Side-chain swaps in a minibinder against ribosome maturation factor RimM

Target sequence, RimM from Pseudomonadota: MPQPEDAWTVLGRISGVYGVRGWVKVFSFTQSREGILDYPLWHLGSVRRPVRVLEGRLQAGGIVAHLEGIDDRDTAAALVGQDITVPVSALPALPDGEFYWFQLQGLAVVNLDDERLGTVAGLLETGANDVLVVHDAQGTEILIPWDAHAAAGVDLEQGRITVDWQRDW

Starting minibinder, 83 residues: SADREFVREFLAVLEEAVAAAERGDEATFRRKREELRRIVEKYGRRSKHAAAMARFLDNLDPNYLRLLRAFLRQVRRFWARLQ

Co-folded model of the target and the binder:
């Protein structure tokens, strides 16, 4: 099994070159665009090359950043298209009852009668409560509302979620 | 039973709601969604399926076809298992 520190999440992507001194444009996936700059060490591309962020700022066209060792246009251009990742251990701790999506993926789902319903396969984002997608042993997709009751039933140490749901619902 | 009658009524209206969403008919979709809400209220605690479906009603968006289709498949399975 991979260790928790081996799990990675994508925060953004190098989207272009900015200027001639090695700065890059960044497309940020963080909730606030500049939130990606709160991470002083990025990991770039499929090999997750660690790169320190020396300086960054939000401007009219998005985020620009200067990365350690990336000091000219040609070097910066080689980075365009690479994903920016961080280990999940670098993410801030969330308040009790709140979870990152990656924490829920793969958890066993049981109901109040201790019957196994399946495994978390996804989350459907809505304008109201989100919807948890669960796959049972046969691969059937089960939708369960992600509400306060479901969130309170999460046990990350045991790797499971207890929900108020019936197998044949 | 109350559960069987609820799912029959709810599914019939849900089929119409999803069809309306698939053709872009938001006005019909909204009317059918209100009808679904009334059916859930009609059965209330007499049906556990009604309570379960009530938790999804605010998620029913005419422009979110992926969710609507998945929800319809789930309710169709409820109906099939009650036969």
């Amino acid at each position: 099994m991979p260790q928790p520190e081996d799990a990675w999440t994508v925060l953004g992507r190098i989207s272009g070159v900015y200027g001639v001194r090695g700065w890059v444009k960044v497309f940020s996936f963080t909730q606030s665009r500049e939130g990606i700059l709160d991470y002083p060490l990025w990991h770039l591309g499929s090999v997750r090359r660690p790169v320190r962020v020396l300086e960054g700022r939000l401007q009219a066209g998005g985020i620009v950043a200067h990365l350690e060792g990336i000091d000219d246009r040609d070097t910066a251009a080689a980075l365009v298209g690479q994903d920016i990742t961080v280990p999940v251990s670098a993410l801030p701790a969330l308040p009790d009852g709140e979870f990152y999506w990656f924490q829920l993926q793969g958890l066993a789902v049981v109901n109040l009668d201790d019957e196994r319903l399946g495994t978390v396969a996804g989350l459907l984002e809505t304008g109201a409560n989100d919807v948890l997608v669960v796959h049972d042993a046969q691969g059937t997709e089960i939708l369960i509302p992600w509400d306060a009751h479901a969130a309170a039933g999460v046990d990350l140490e045991q790797g499971r979620i207890t929900v108020d749901w019936q197998r044949d619902w | 039973s109350a559960d069987r009658e609820f799912v029959r009524e709810f599914l019939a209206v849900l089929e119409e709601a999803v069809a309306a969403a698939e053709r872009g008919d938001e006005a019909t979709f909204r009317r059918k969604r209100e009808e679904l809400r009334r059916i859930v209220e009609k059965y209330g605690r007499r049906s556990k399926h009604a309570a379960a479906m009530a938790r999804f009603l605010d998620n029913l968006d005419p422009n979110y076809l992926r969710l609507l289709r998945a929800f319809l498949r789930q309710v169709r399975r409820f109906w099939a298992r009650l036969q």

The site on RimM combines strands and loops. Target residues V131, L143, I144 and P145 form a nonpolar strand surface, which continues into the loop tryptophans W165 and W169. Around it lie a largely polar loop running from E125 to N129 and the acidic residues E141, D147 and D168. The binder faces this site with helix 3, helix 4 and the loop between them. Nothing here has been measured: every structure and every effect on binding is a prediction. Each mutant is built from and compared with the current lead, which at first is the starting design.

The swap N59F, on binder helix 3, leaves predicted affinity about where it was. The asparagine hydrogen-bonds to target T126 and to the backbone of N129. Phenylalanine cannot make these bonds and instead lies against T126, N129, V131 and P145. Other contacts shift too, including the loss of the salt bridge from binder R66 to target E141. The added packing may roughly offset the lost polar contacts. The current lead keeps N59.

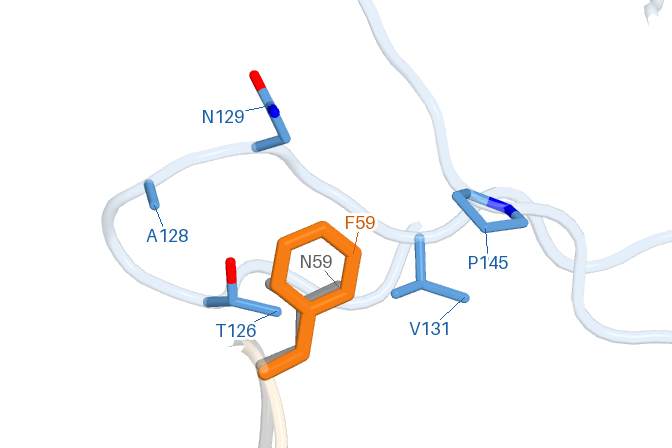
N59F near target T126, N129, V131 and P145, with the old side chain in gray, the new one in orange and target residues in blue. Here and below, any dashes link polar atoms that lie close in one sampled model; the description keeps to bonds found in a majority of the models.

F56D, one turn earlier on helix 3, is predicted to diminish binding sharply. The phenylalanine sits in the middle of the nonpolar surface, touching target V131, L143, I144, P145 and W165. With aspartate there, the binder has no reliable modelled position on the target. A likely reason is that a short, charged side chain gives up the ring's packing and is costly to bury away from water. The swap is dropped.

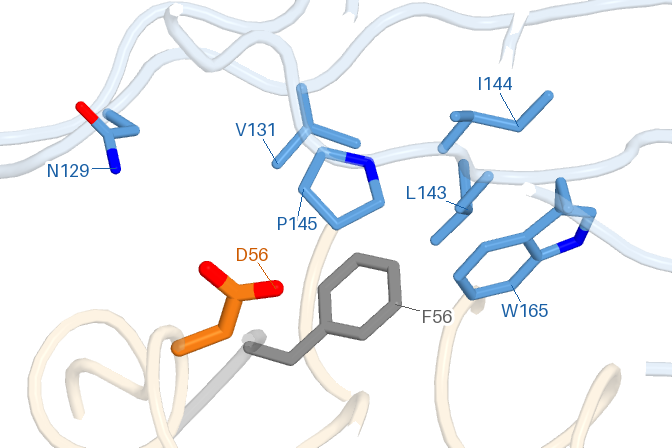
F56D laid onto the earlier design's pose, among target V131, L143, I144, P145 and W165.

With L67K, on helix 4, the design is far less likely to bind, by the model. The leucine rests on target V131, part of the same nonpolar surface. The mutant cannot be placed with confidence, so the lysine's contacts are unknown, but its charge is probably a poor match for a valine neighbour. L67 stays in the current lead.

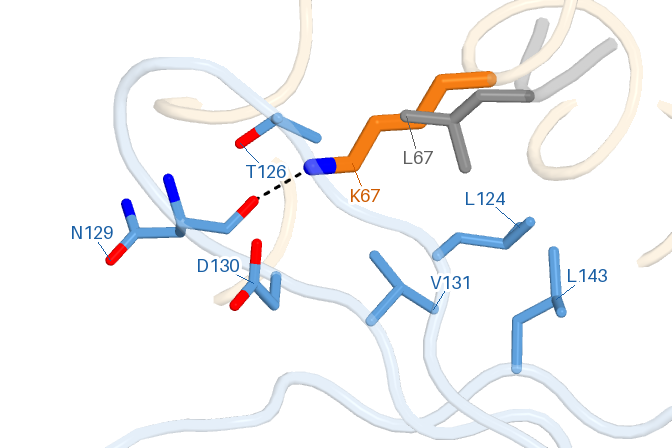
L67K beside target L124, T126, V131 and L143.

The mutant combining H49M on helix 3 with Q74W on helix 4 shows a large decrease in predicted affinity. In the current lead, binder H49 leans on target W169, while Q74 both touches target L143 and hydrogen-bonds to its backbone. No dependable complex emerges for the mutant. Replacing the glutamine's amide with a bulky indole could break that bond and crowd the strand, though the effects of the two swaps cannot be separated. Neither is kept.

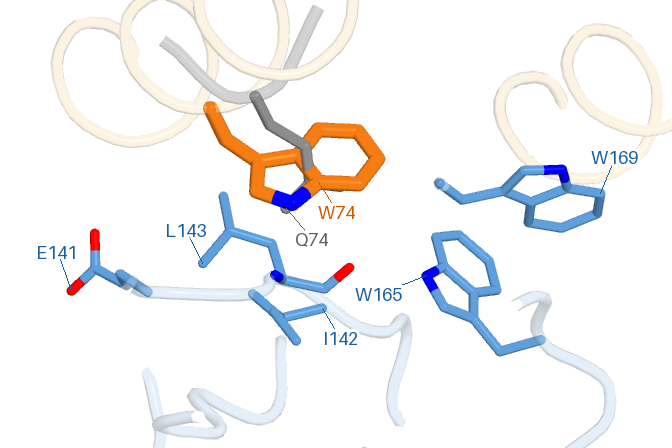
Q74W with target E141, I142, L143, W165 and W169.

A52F and N59D, made together on helix 3, are expected to hurt binding. The small binder A52 fits against target W165 and W169, where a phenylalanine may lack room. Aspartate at 59 keeps the shape of asparagine but loses its hydrogen-bond donor and brings a negative charge to the target loop at T126 and N129. Either could be responsible, and the mutant's placement is too uncertain to tell. The current lead is unchanged.

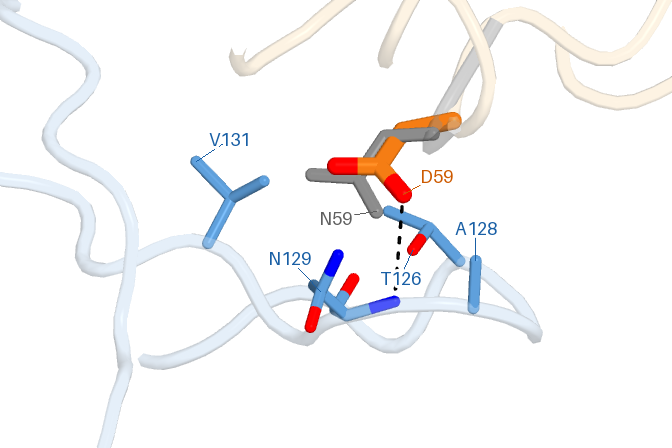
N59D next to target T126, A128, N129 and V131.

Reversing a charge on helix 3 with R55E makes little difference to predicted binding. The arginine forms a salt bridge with target D147, hydrogen-bonds to the backbone of D164 and lies along P145. Glutamate keeps only the P145 contact, and binder F56 also loses touch with target I144. The lost contacts would suggest a penalty, so they do not explain the result well. Perhaps these polar pairs are exposed enough that water can replace them. R55 remains.

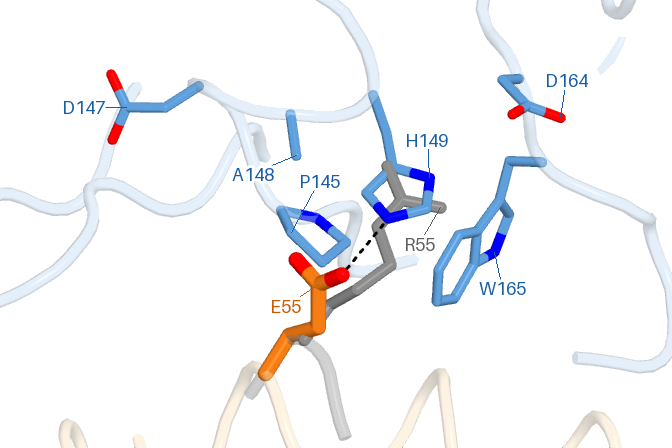
R55E among target P145, D147, D164 and W165.

Predicted affinity decreases steeply with F56N. The ring that spans the target from V131 to W165 is gone, and the model finds no convincing way to seat the binder. Since asparagine is neutral, charge alone is unlikely to account for the earlier F56D result. Both swaps put a small polar group where the target offers mostly hydrocarbon. The current lead retains F56.

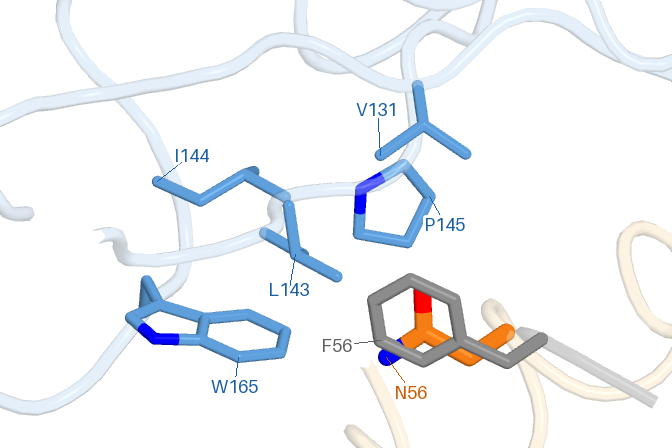
F56N facing target V131, L143, I144, P145 and W165.

F71L, on helix 4, is predicted to boost binding. The phenylalanine only grazes target L143, whereas the leucine settles against it. Binder R81 also gains a hydrogen bond to the backbone of target D168, while packing is lost between binder N59 and target T126 and between binder F78 and target D168. The smaller, branched side chain seems to fit beside L143 better than the flat ring does. This mutant becomes the current lead, and L71 is carried forward.

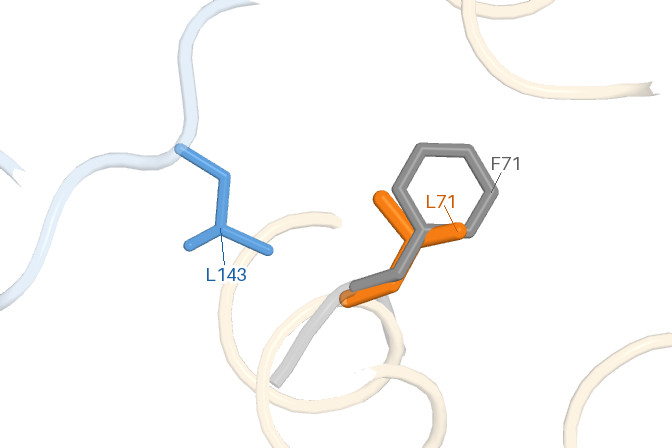
F71L beside target L143.

Lengthening the amide side chain with N59Q makes the design less likely to bind, by the model. The glutamine still reaches the backbone of target N129, but it merely touches T126, where asparagine makes a hydrogen bond. The extra methylene may push the amide out of position, without supplying the broad packing that phenylalanine offered here. The current lead keeps its asparagine.

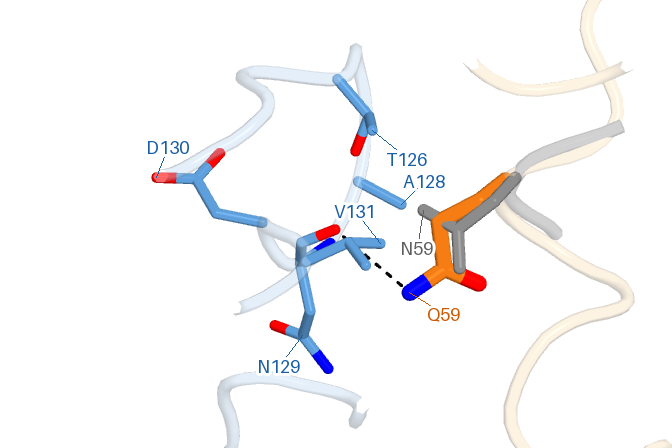
N59Q with target T126, A128, N129, D130 and V131.

F56H is expected to hurt binding badly. The histidine stays in contact with target L143 and P145 and adds a hydrogen bond to the L143 backbone, but it loses the phenylalanine's contacts with V131, I144 and W165. Elsewhere, binder Q74 stops packing against target L143, and binder H49 gains a bond to the backbone of target D168. A ring alone is apparently insufficient at position 56, and the new hydrogen bonds do not seem to repay the lost nonpolar contact. The swap is set aside.

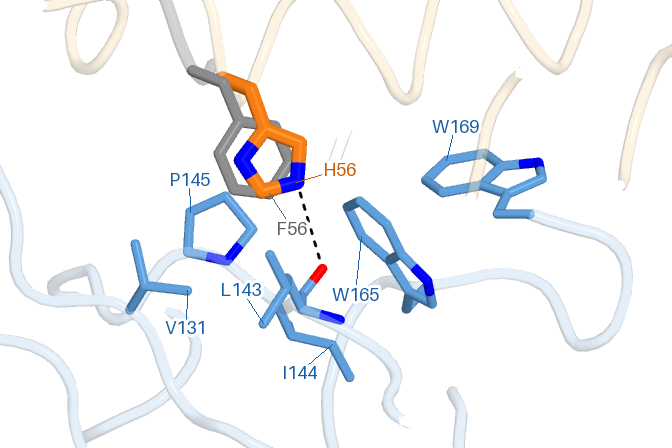
F56H among target V131, L143, I144, P145 and W165.

Pairing R55Y on helix 3 with R77L on helix 4 decreases predicted affinity. The tyrosine gives up the arginine's links to target D147 and D164, packing against N129 and P145 and bonding to the backbones of D130 and W146. The leucine hardly reaches target T140, where R77 had packed while bonding to the E141 backbone. Binder D58 gains a hydrogen bond to target N129, but binder N59 loses its bonds to that loop and L67 leaves target V131. The cost could come from a looser hold on the strand, from the rearrangement at the loop, or from both. Neither swap goes forward.

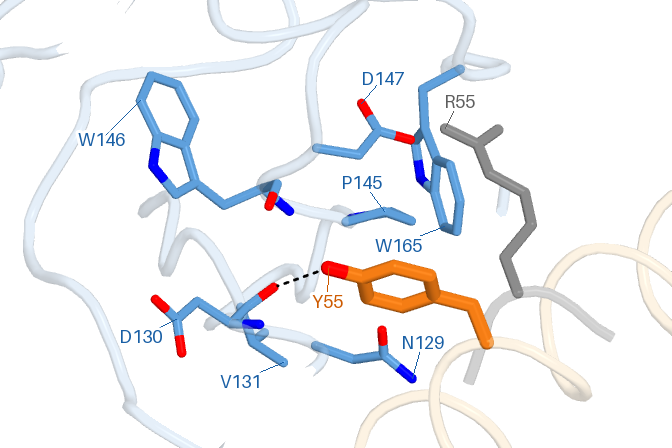
R55Y near target N129, D130, P145, W146 and D147.

R55E together with Q74L is predicted to diminish binding greatly. The mutant has no trustworthy bound arrangement to inspect. Because R55E alone changed little in the starting design, suspicion falls mainly on Q74L, although the two swaps may compound each other. A leucine side chain cannot replace the glutamine's hydrogen bond to the backbone of target L143, a reading that also fits the mutant containing Q74W. The current lead keeps R55 and Q74.

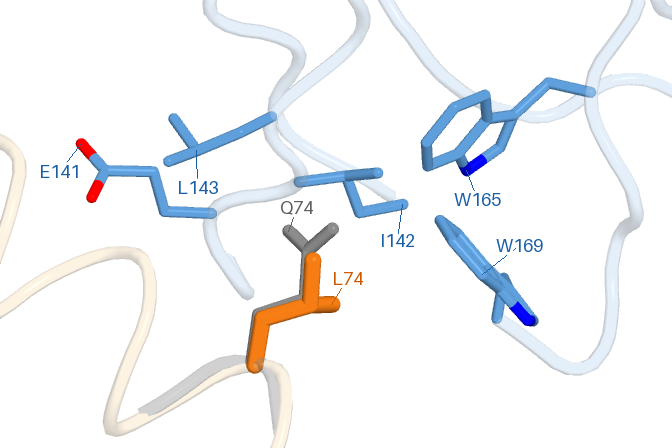
Q74L laid onto the earlier design's pose, with target E141, I142, L143, W165 and W169.

A51R and F56L, both on helix 3, are together expected to help binding. Position 51 has no lasting contact with the target as either alanine or arginine. Leucine at 56 holds on to target V131 and P145 but no longer reaches L143, I144 or W165. Neighbours pick up contacts: binder M53 meets target W165, N59 packs against T126, and Q74 touches I142. Leucine probably succeeds where the polar replacements fail because it keeps the centre hydrophobic, and arginine might act through the binder's own helix or its overall charge. The contacts do not reveal which swap brings the gain. Both enter the current lead.

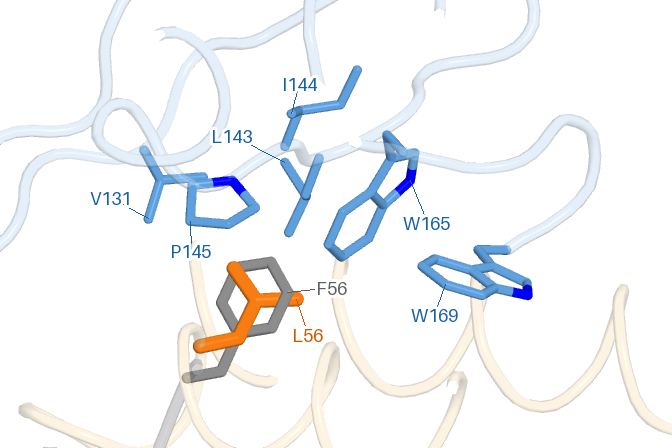
F56L with target V131, L143, I144, P145 and W165.

When L56F restores the helix 3 phenylalanine and L67F adds another on helix 4, predicted affinity increases. F56 regains target L143, I144 and W165. F67 keeps the contacts that leucine makes in the current lead, with target L124 and V131, and extends to T126. Binder R55, D61 and Y64 gain packing against target W165, G127 and E125 respectively, while binder K48 and H49 leave W169 and M53 leaves W165. The two rings may cover the nonpolar surface more fully, though neither swap can be credited alone. This mutant is now the current lead, with R51 and L71 retained.

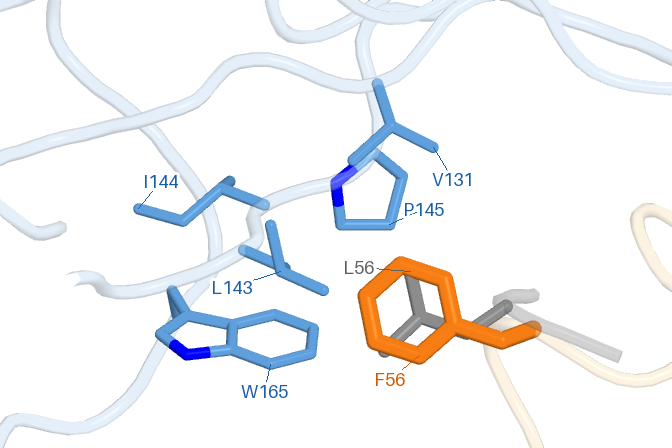
L56F facing target V131, L143, I144, P145 and W165.

Y64F, in the binder loop between helices 3 and 4, is expected neither to help nor to hurt. Both rings lie against target E125, T126 and G127, which suggests that the tyrosine hydroxyl adds little in this setting. The current lead keeps Y64.

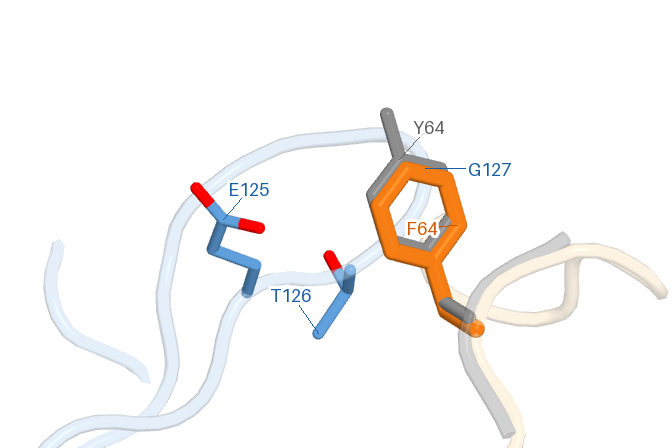
Y64F beside target E125, T126 and G127.

The best design overall carries A51R, L67F and F71L. By the model it is far more likely to bind than the starting design, and its interface is predicted with confidence.

Its sequence: SADREFVREFLAVLEEAVAAAERGDEATFRRKREELRRIVEKYGRRSKHARAMARFLDNLDPNYLRFLRALLRQVRRFWARLQ

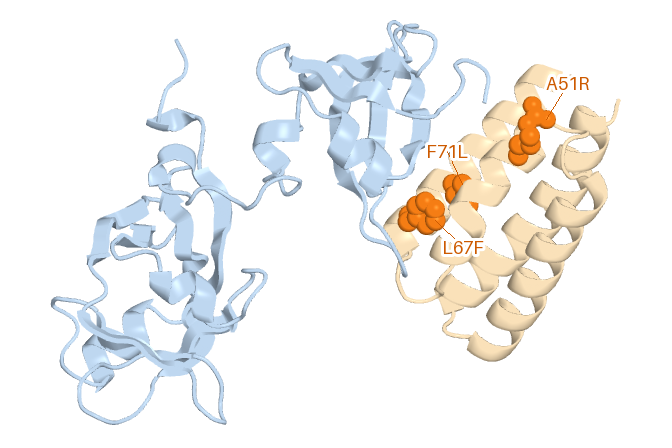
The whole final complex, with RimM in pale blue, the binder in pale orange and the side chains that differ from the start as orange spheres.

Against RimM, the predictions favor a hydrophobic centre built from binder positions 56, 67 and 71. Position 56 needs a sizeable nonpolar side chain over target V131 and P145: phenylalanine reaches furthest, and leucine also serves in the company of R51. The best combination pairs F56 with F67, which covers target L124, T126 and V131, and with L71 against target L143. Fit appears to count for more than bulk, since leucine is preferred to phenylalanine at 71.

Around that centre, the predictions favor side chains that hydrogen-bond to the target backbone: binder N59 at target N129, Q74 at L143 and R77 at E141. They also favor a small residue at 52, against the target's tryptophans. The evidence for 52, 74 and 77 comes only from paired swaps and is less certain. There is more latitude at 55, which tolerates glutamate, and at 64, where tyrosine and phenylalanine are interchangeable; 59 accepts phenylalanine without a gain. The clearest things to avoid are polar or charged residues at 56 and lysine at 67, followed by glutamine at 59 and hydrophobic replacements for Q74.